# Mutating a minibinder against adrenodoxin-like protein

The target is adrenodoxin-like protein, a relative of the small iron-sulfur electron carriers.

Target sequence: MPSVTFILPDGSKKSYEAAEGETLLNLAHRNDPDLLEGACEGSLACSTCHVIVDPKFYDAVEMYNPISDEENDMLDLAFGLTETSRLGCQIKITKDIDGLCLTIPRGTRNISLDKQGND

Starting binder, 68 residues: PPLPGVDLDEVIAIVRARYAGDEKLRRRIKHLGRVLRQNGIFEEIVKQAKSEEDAADLLEEEIKRRLR

Co-folded model of the target and the binder:
């Protein structure tokens, strides 16, 4: 079973075994619902499942889970966007990315919150 | 927000037009351009740029550095 390690905002790590083809969002929700909000439940209507993929895994994740224009547009709403950011609902975990490591960003704010906290 | 008359999405579109036929790279350019906006680099590009096309040239250079 492929394994996934989450690095939490406090620096602690949690690792889980995923079913082949399970989304990262589903894995998080069934093991620890506090890991990822996923408010739109994978419908690409929010950015609350934003994760930062470890750079060493990014190309493999992209190869097997190509980012779509829709995901790209929704990621633009995520706070703390990085070069390896993805939405967890769009990543299916397979043996090809076994050992996947990713970081949960601190606070999953969107652009509407930036209006209130300008600077 | 960007300075008046220069919009990130328009500048990205100019850069992306240079890579017709490579949809993976075009999506990567879009993503990286947005990262550069969030981290303040696009704002610096707009301050230096003489035109929208010049902003696109500068943005493309930054993106190429990140494409490895």
């Amino acid at each position: 079973m492929p394994s996934v390690t989450f690095i939490l905002p406090d620096g602690s790590k949690k690792s889980y075994e995923a079913a082949e083809g399970e989304t990262l969002l589903n894995l998080a929700h069934r093991n620890d619902p506090d890991l990822l909000e996923g408010a739109c439940e994978g419908s690409l209507a929010c950015s609350t499942c934003h994760v930062i993929v470890d750079p060493k895994f990014y190309d493999a994740v992209e190869m097997y889970n190509p980012i779509s224009d829709e995901e790209n547009d929704m990621l633009d709403l995520a706070f703390g966007l990085t070069e390896t950011s993805r939405l967890g609902c769009q990543i299916k975990i397979t043996k090809d990315i076994d050992g996947l490591c990713l970081t949960i960003p601190r606070g999953t704010r969107n652009i509407s919150l930036d209006k209130q906290g300008n600077d | 927000p960007p300075l008046p008359g220069v919009d990130l999405d328009e500048v990205i579109a100019i850069v992306r037009a240079r890579y017709a036929g490579d949809e993976k790279l075009r999506r990567r350019i879009k993503h990286l351009g947005r990262v550069l906006r969030q981290n303040g680099i696009f704002e610096e590009i707009v301050k230096q740029a003489k035109s929208e096309e010049d902003a696109a040239d500068l943005l493309e250079e930054e993106i190429k550095r990140r494409l490895r």

The target's site is an acidic surface of helices and loops. Asp69, Asn72, Asp73 and Asp76 line one helical stretch, with Tyr58 and a loop bearing Leu81, Thr82 and Glu83 nearby. The binder meets it mainly through helix 2.

All structures and binding effects here come from computer modelling, with nothing measured. Each candidate is made from and compared with the parent, the best design so far. Its mutations carry forward only if it becomes the parent.

## Arginine 34 to glutamine, valine 35 to glutamate

On helix 2, Arg34 forms salt bridges with the target's Asp73 and Asp76, while Val35 rests against target residues Leu81 to Glu83. What happens when both change?

Result: The predicted effect is strongly negative, and no reliable pose emerges. Removing a positive charge and adding a negative one probably suits this acidic surface poorly.

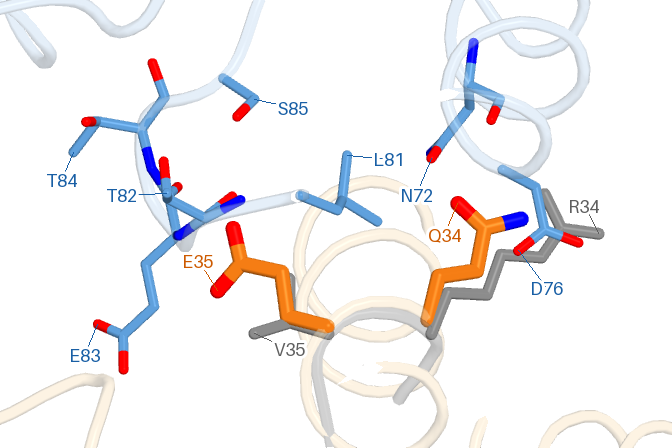
Gln34 and Glu35 overlaid on the parent's pose near target Asp76 and Glu83, with old side chains gray, new ones orange and target residues blue. Only one of the repeated predictions is pictured each time, with dashes for its possible hydrogen bonds; only those that persist from model to model count as bonds in the text.

## Arginine 28 to tyrosine, arginine 66 to lysine

Arg28, on helix 2, hydrogen-bonds to the target's Tyr58 and Glu83 backbone. Arg66, on helix 4, pairs with Glu83's charge. How do tyrosine and lysine compare?

Result: The candidate ranks far worse, with its placement uncertain. Lysine keeps the charge, so losing Arg28's hydrogen bonds may matter more, though neither mutation is isolated.

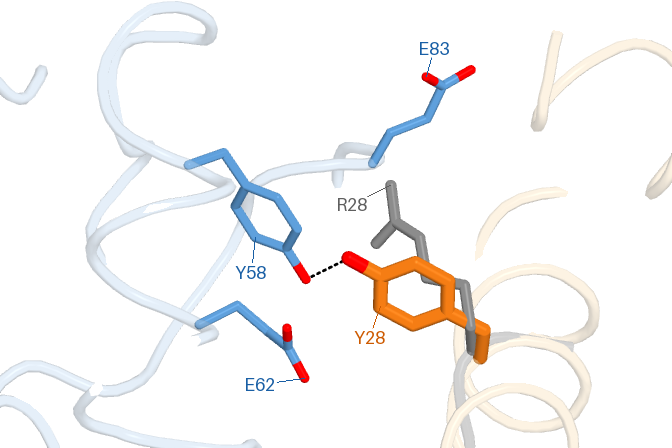
Arginine 28 to tyrosine, with target Tyr58, Glu62 and Glu83.

## Arginine 27 to glycine, histidine 31 to valine

On helix 2, Arg27 lies along target residues Ile67 to Asp69, forming a salt bridge with the last. His31 touches the target's Leu81 and Glu83 and hydrogen-bonds to Thr82's backbone. What do smaller residues do?

Result: The modelled interaction gets much weaker and has no dependable geometry. Both polar side chains disappear, and glycine may also loosen the helix.

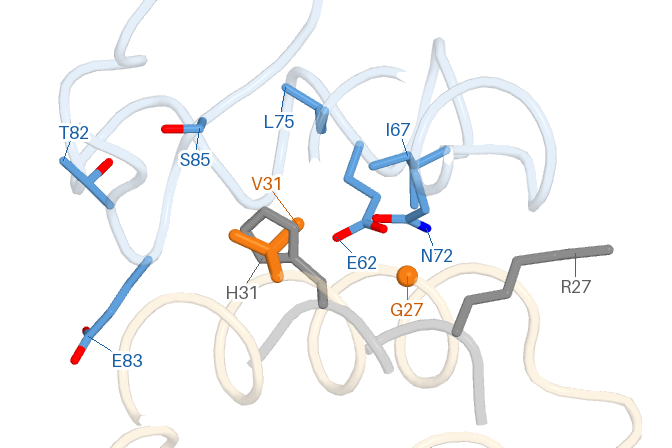
Gly27 and Val31, with target Ile67, Asn72, Thr82 and Glu83.

## Arginine 34 to lysine, glutamine 38 to tyrosine

Arg34 hydrogen-bonds to the target's Asn72 backbone besides pairing with two aspartates. Gln38, a turn further along, bonds to the target backbone at Ala78, Gly80 and Leu81. How does this pair fare?

Result: It is predicted to weaken binding. Lys34 keeps both salt bridges but loses the Asn72 bond, and Tyr38 retains only the Gly80 bond, packing against Gly80 and Leu81. The lost backbone bonds may outweigh gains elsewhere.

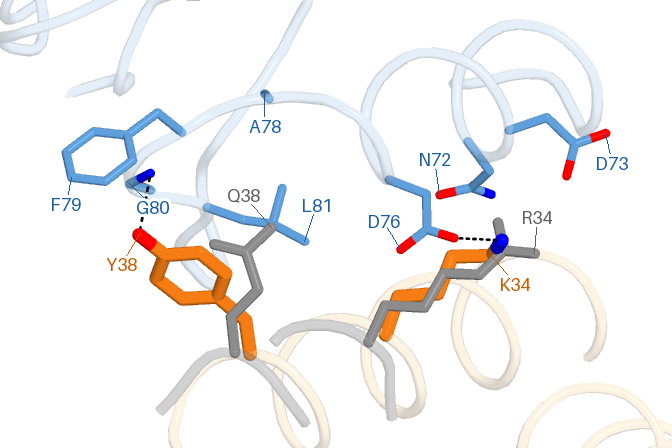
Lys34 and Tyr38, with target Asp73, Asp76, Gly80 and Leu81.

## Arginine 28 to asparagine, arginine 66 to histidine

These arginines both reach the target's Glu83, and Arg28 also leans on Tyr58. What follows from shorter polar side chains?

Result: The predicted effect is sharply negative, leaving the binder's position unresolved. The replacements probably lack the reach and charge that this patch favors.

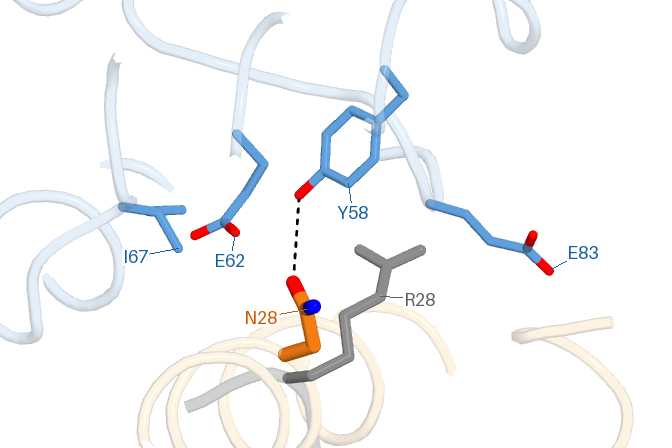
Arginine 28 to asparagine, with target Tyr58 and Glu83.

## Arginine 27 to tyrosine, lysine 30 to leucine

Arg27 pairs with the target's Asp69. Lys30, on the next turn, touches the target's Asn72 and pairs with Asp73. What is the effect of two more hydrophobic residues?

Result: The candidate ranks much worse and finds no trustworthy pose. Neither replacement can form a salt bridge, a likely drawback opposite these aspartates.

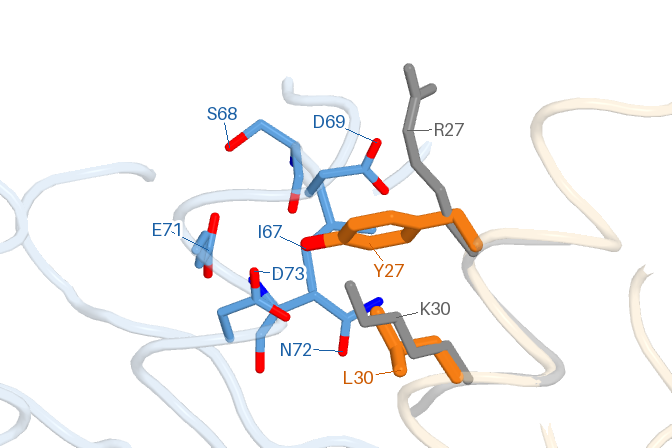
Tyr27 and Leu30 overlaid on the parent's pose, with target Asp69, Asn72 and Asp73.

## Arginine 37 to lysine, lysine 50 to arginine

Arg37, on helix 2, forms a salt bridge with the target's Asp76. Lys50 sits in a loop with no lasting target contact. What does exchanging the residue types do?

Result: The modelled interaction gets weaker. Neither new residue holds a contact, and the binder's Arg34 also loses its bridge to Asp76. Arginine's longer reach at 37 may be the difference.

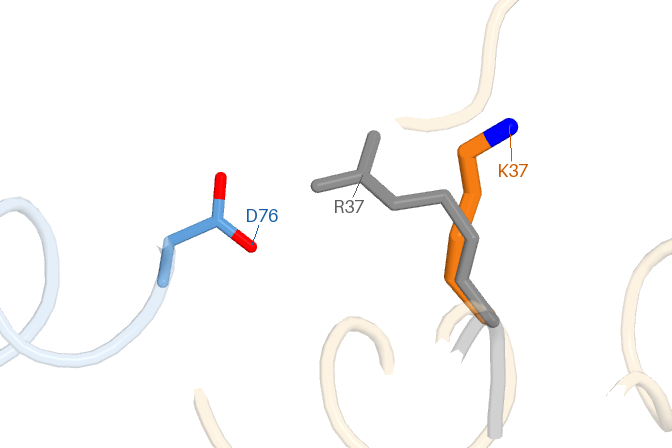
Arginine 37 to lysine, with target Asp76.

## Arginine 66 to methionine

Arg66 both packs against the target's Glu83 and pairs with its charge. How does a long, neutral side chain compare?

Result: Predicted binding is essentially unchanged, and the parent stays. Met66 still packs against Glu83, although the binder's Val35 no longer does. This salt bridge appears dispensable.

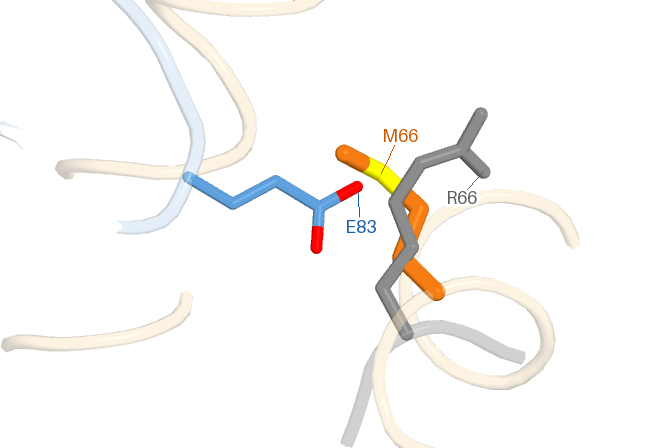
Arginine 66 to methionine, with target Glu83.

## Arginine 34 to histidine

Arg34 engages the target's Asp73, Asp76 and Asn72 backbone. What happens with a compact ring in its place?

Result: This is predicted to strengthen binding, and the candidate becomes the parent. His34 gives up both salt bridges but keeps the backbone bond and packs against Asn72 and Asp76. The binder's Arg16 and Lys30 gain contacts with the target's Asp69, and His31 bonds to Asn72 while leaving Leu81. The ring may let the helix settle more favorably.

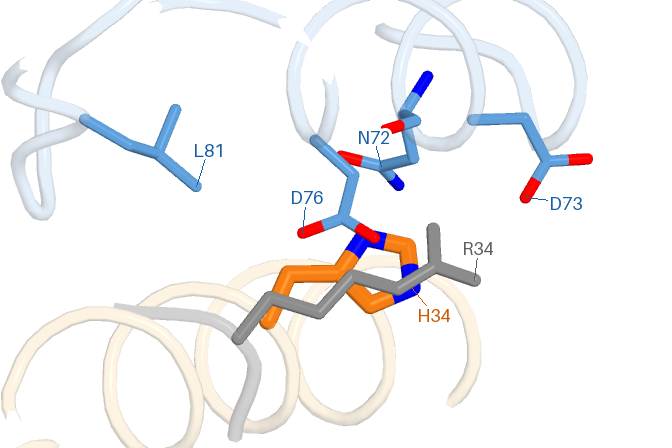
Arginine 34 to histidine, with target Asn72, Asp73 and Asp76.

## Arginine 37 to methionine, glutamine 38 to phenylalanine

Arg37 pairs with the target's Asp76, and Gln38 now bonds to the target backbone at Asp76, Ala78 and Leu81. How do nonpolar replacements fare?

Result: They rank far worse, without a credible pose. Neither side chain can donate a hydrogen bond, which probably leaves this end of helix 2 unanchored.

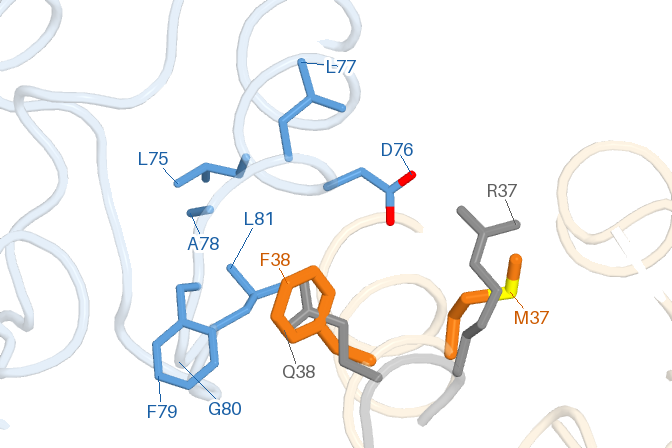
Met37 and Phe38, with target Asp76, Ala78 and Leu81.

## Histidine 34 to tyrosine, glutamine 38 to histidine

His34 fits against the target's Asn72 and Asp76, while Gln38 holds the neighboring target backbone. What do these two rings change?

Result: Predicted binding weakens greatly, and the pose is uncertain. Tyrosine may be too large for position 34, but this candidate cannot separate the mutations.

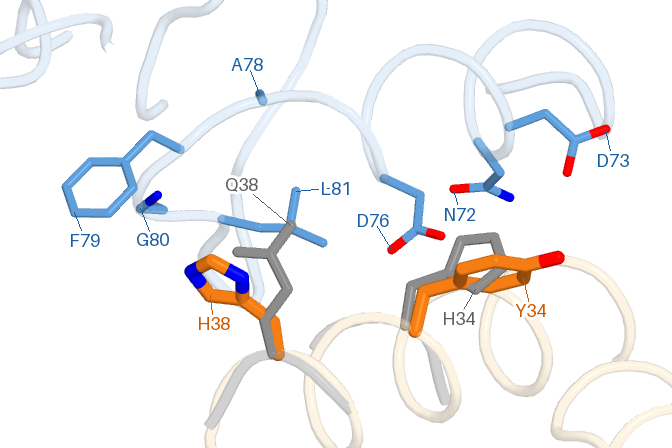
Tyr34 and His38 overlaid on the parent's pose, with target Asn72, Asp76 and Leu81.

## Histidine 34 to lysine, glutamine 38 to valine

His34 and Gln38 each hydrogen-bond to the target backbone, and Gln38 also touches Leu81. What about a flexible cation and a branched hydrocarbon?

Result: The predicted effect is heavily negative, with no clear placement. Lysine lacked the Asn72 bond earlier, and valine's side chain cannot hydrogen-bond, so both anchors may be lost.

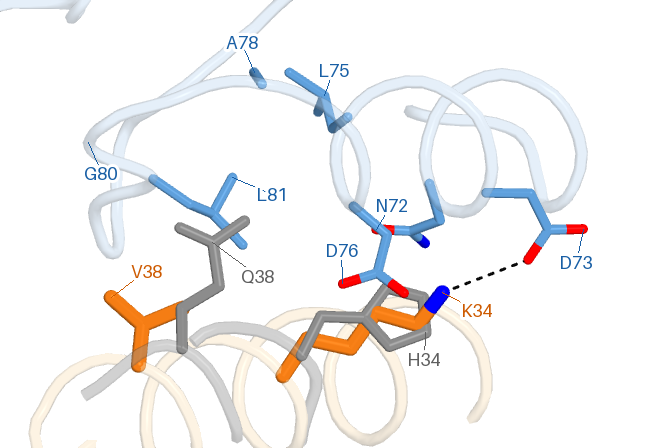
Lys34 and Val38, with target Asn72, Asp76 and Leu81.

## Glutamine 38 to histidine, glutamine 48 to alanine

Gln38 bonds to the target backbone at Asp76, Ala78 and Leu81. Gln48, on helix 3, has no stable target contact. How does this combination rank?

Result: It ranks better and becomes the parent. His38 bonds to both the backbone and side chain of Asp76 and still packs against Leu81. That grip may help, though Ala48, which makes no steady contact, could contribute indirectly. The outcome also points to Tyr34 as the likelier problem in the earlier His38 candidate.

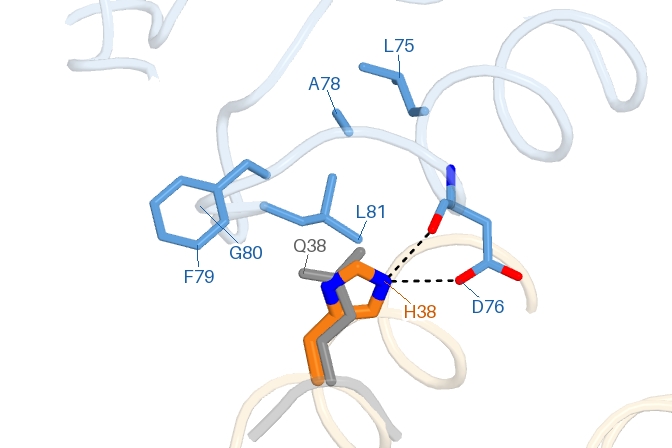
Glutamine 38 to histidine, with target Asp76, Ala78 and Leu81.

## Leucine 32 to isoleucine, arginine 66 to glutamine

Leu32, on helix 2, and Arg66 both press against the target's Glu83, with Arg66 adding a salt bridge. What happens when both are replaced?

Result: The modelled interaction gets weaker. Ile32 keeps its contact, but Gln66 only grazes Glu83. Since methionine was tolerated at 66, lost packing is a likelier cause than lost charge, though isoleucine may share the cost.

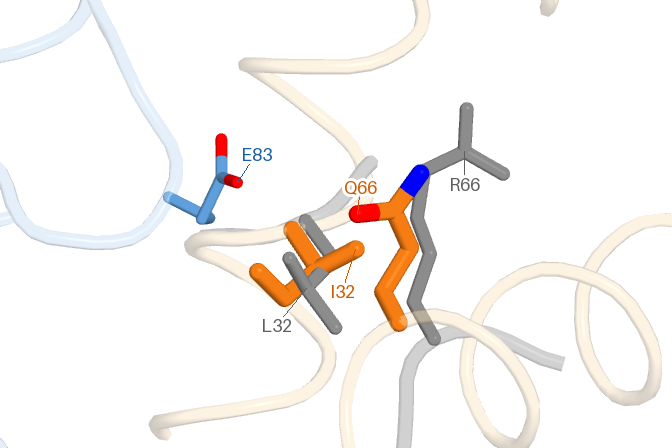
Ile32 and Gln66, with target Glu83.

## Leucine 8 to valine, asparagine 39 to glutamine

Neither Leu8, on helix 1, nor Asn39, on helix 2, touches the target consistently. What do these conservative mutations do?

Result: The predicted effect is positive, making this the parent. Neither new residue gains a steady contact. The binder's Asp9 now lies near the target's like-charged Asp73 and Asp76, and His34 stops packing against Asn72. These contacts do not explain the gain.

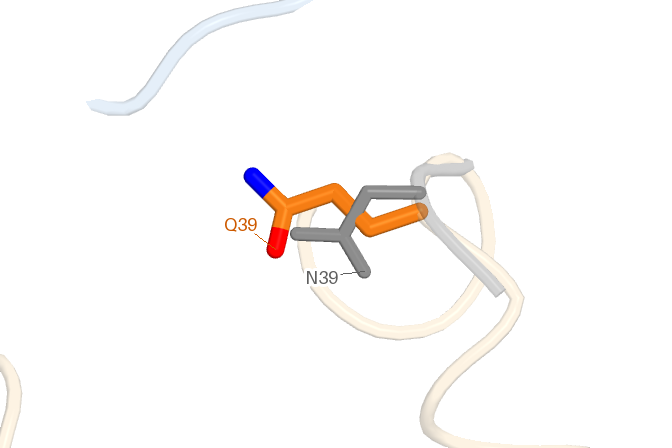
Asparagine 39 to glutamine, with no target residue near enough to draw.

## Aspartate 7 to leucine

Asp7 lies in a binder loop and makes no persistent target contact. How does a hydrophobic residue fare there?

Result: It is predicted to weaken binding. Leu7 also stays clear, and the binder's Asp9 no longer sits near the target's Asp76. The contacts offer no explanation, but aspartate may help cap the start of helix 1.

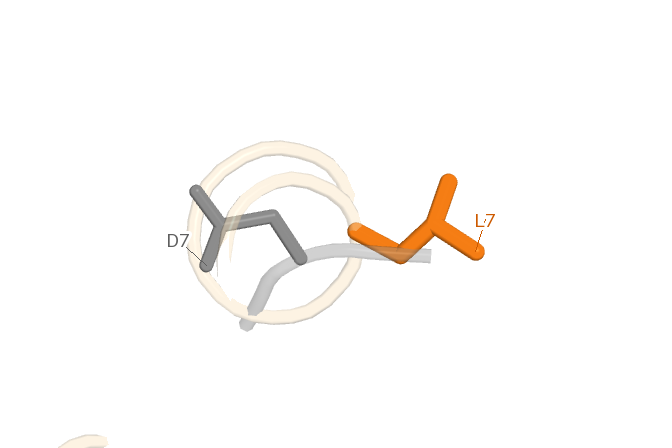
Aspartate 7 to leucine, with no target residue near enough to draw.

## Histidine 31 to leucine, leucine 32 to histidine

His31 hydrogen-bonds to the target's Asn72 and Thr82 backbone and packs against Glu83 and Ser85. Leu32 touches Glu83. What does swapping them do?

Result: The candidate ranks far worse. Both new residues touch Glu83, but position 31 loses its hydrogen bonds. The binder's Arg28 also loses its bonds to Tyr58 and Glu83, pairing with the target's Asp59 instead. The swap probably disrupts a connected polar network.

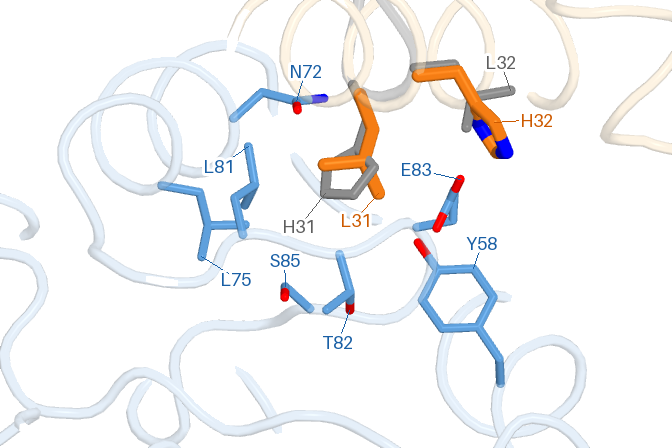
Leu31 and His32, with target Asn72, Thr82, Glu83 and Ser85.

## The overall best design

The best design carries Val8, His34, His38, Gln39 and Ala48. It ranks far better than the start, with a confidently predicted interface.

Final sequence: PPLPGVDVDEVIAIVRARYAGDEKLRRRIKHLGHVLRHQGIFEEIVKAAKSEEDAADLLEEEIKRRLR

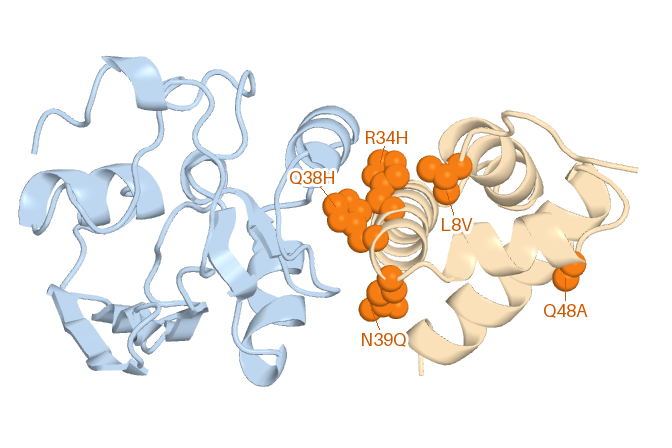
The final complex, with the target pale blue, the binder pale orange and side chains that differ from the start as orange spheres.

## What this target wants from a binder

The predictions favor a helix that combines positive charge with well-placed hydrogen bonds. Binder residues Lys30 and Arg37 meet the target's Asp73 and Asp76, Arg27 lies against Ile67, and Arg28 bonds to Tyr58 and Glu83. From helix 1, Arg16 reaches Asp69.

Histidine is favored at binder positions 31, 34 and 38, where compact polar rings meet the target's Asn72, Thr82 and Asp76. Leu32 and Val35 supply nonpolar packing around the target's Glu83, and position 66 accepts a long side chain, either arginine or methionine.

The predictions argue against stripping these polar contacts, adding acid at 35, placing large aromatics at 34 or 38, and putting leucine at 7. Most of this evidence comes from paired mutations, so individual preferences remain tentative.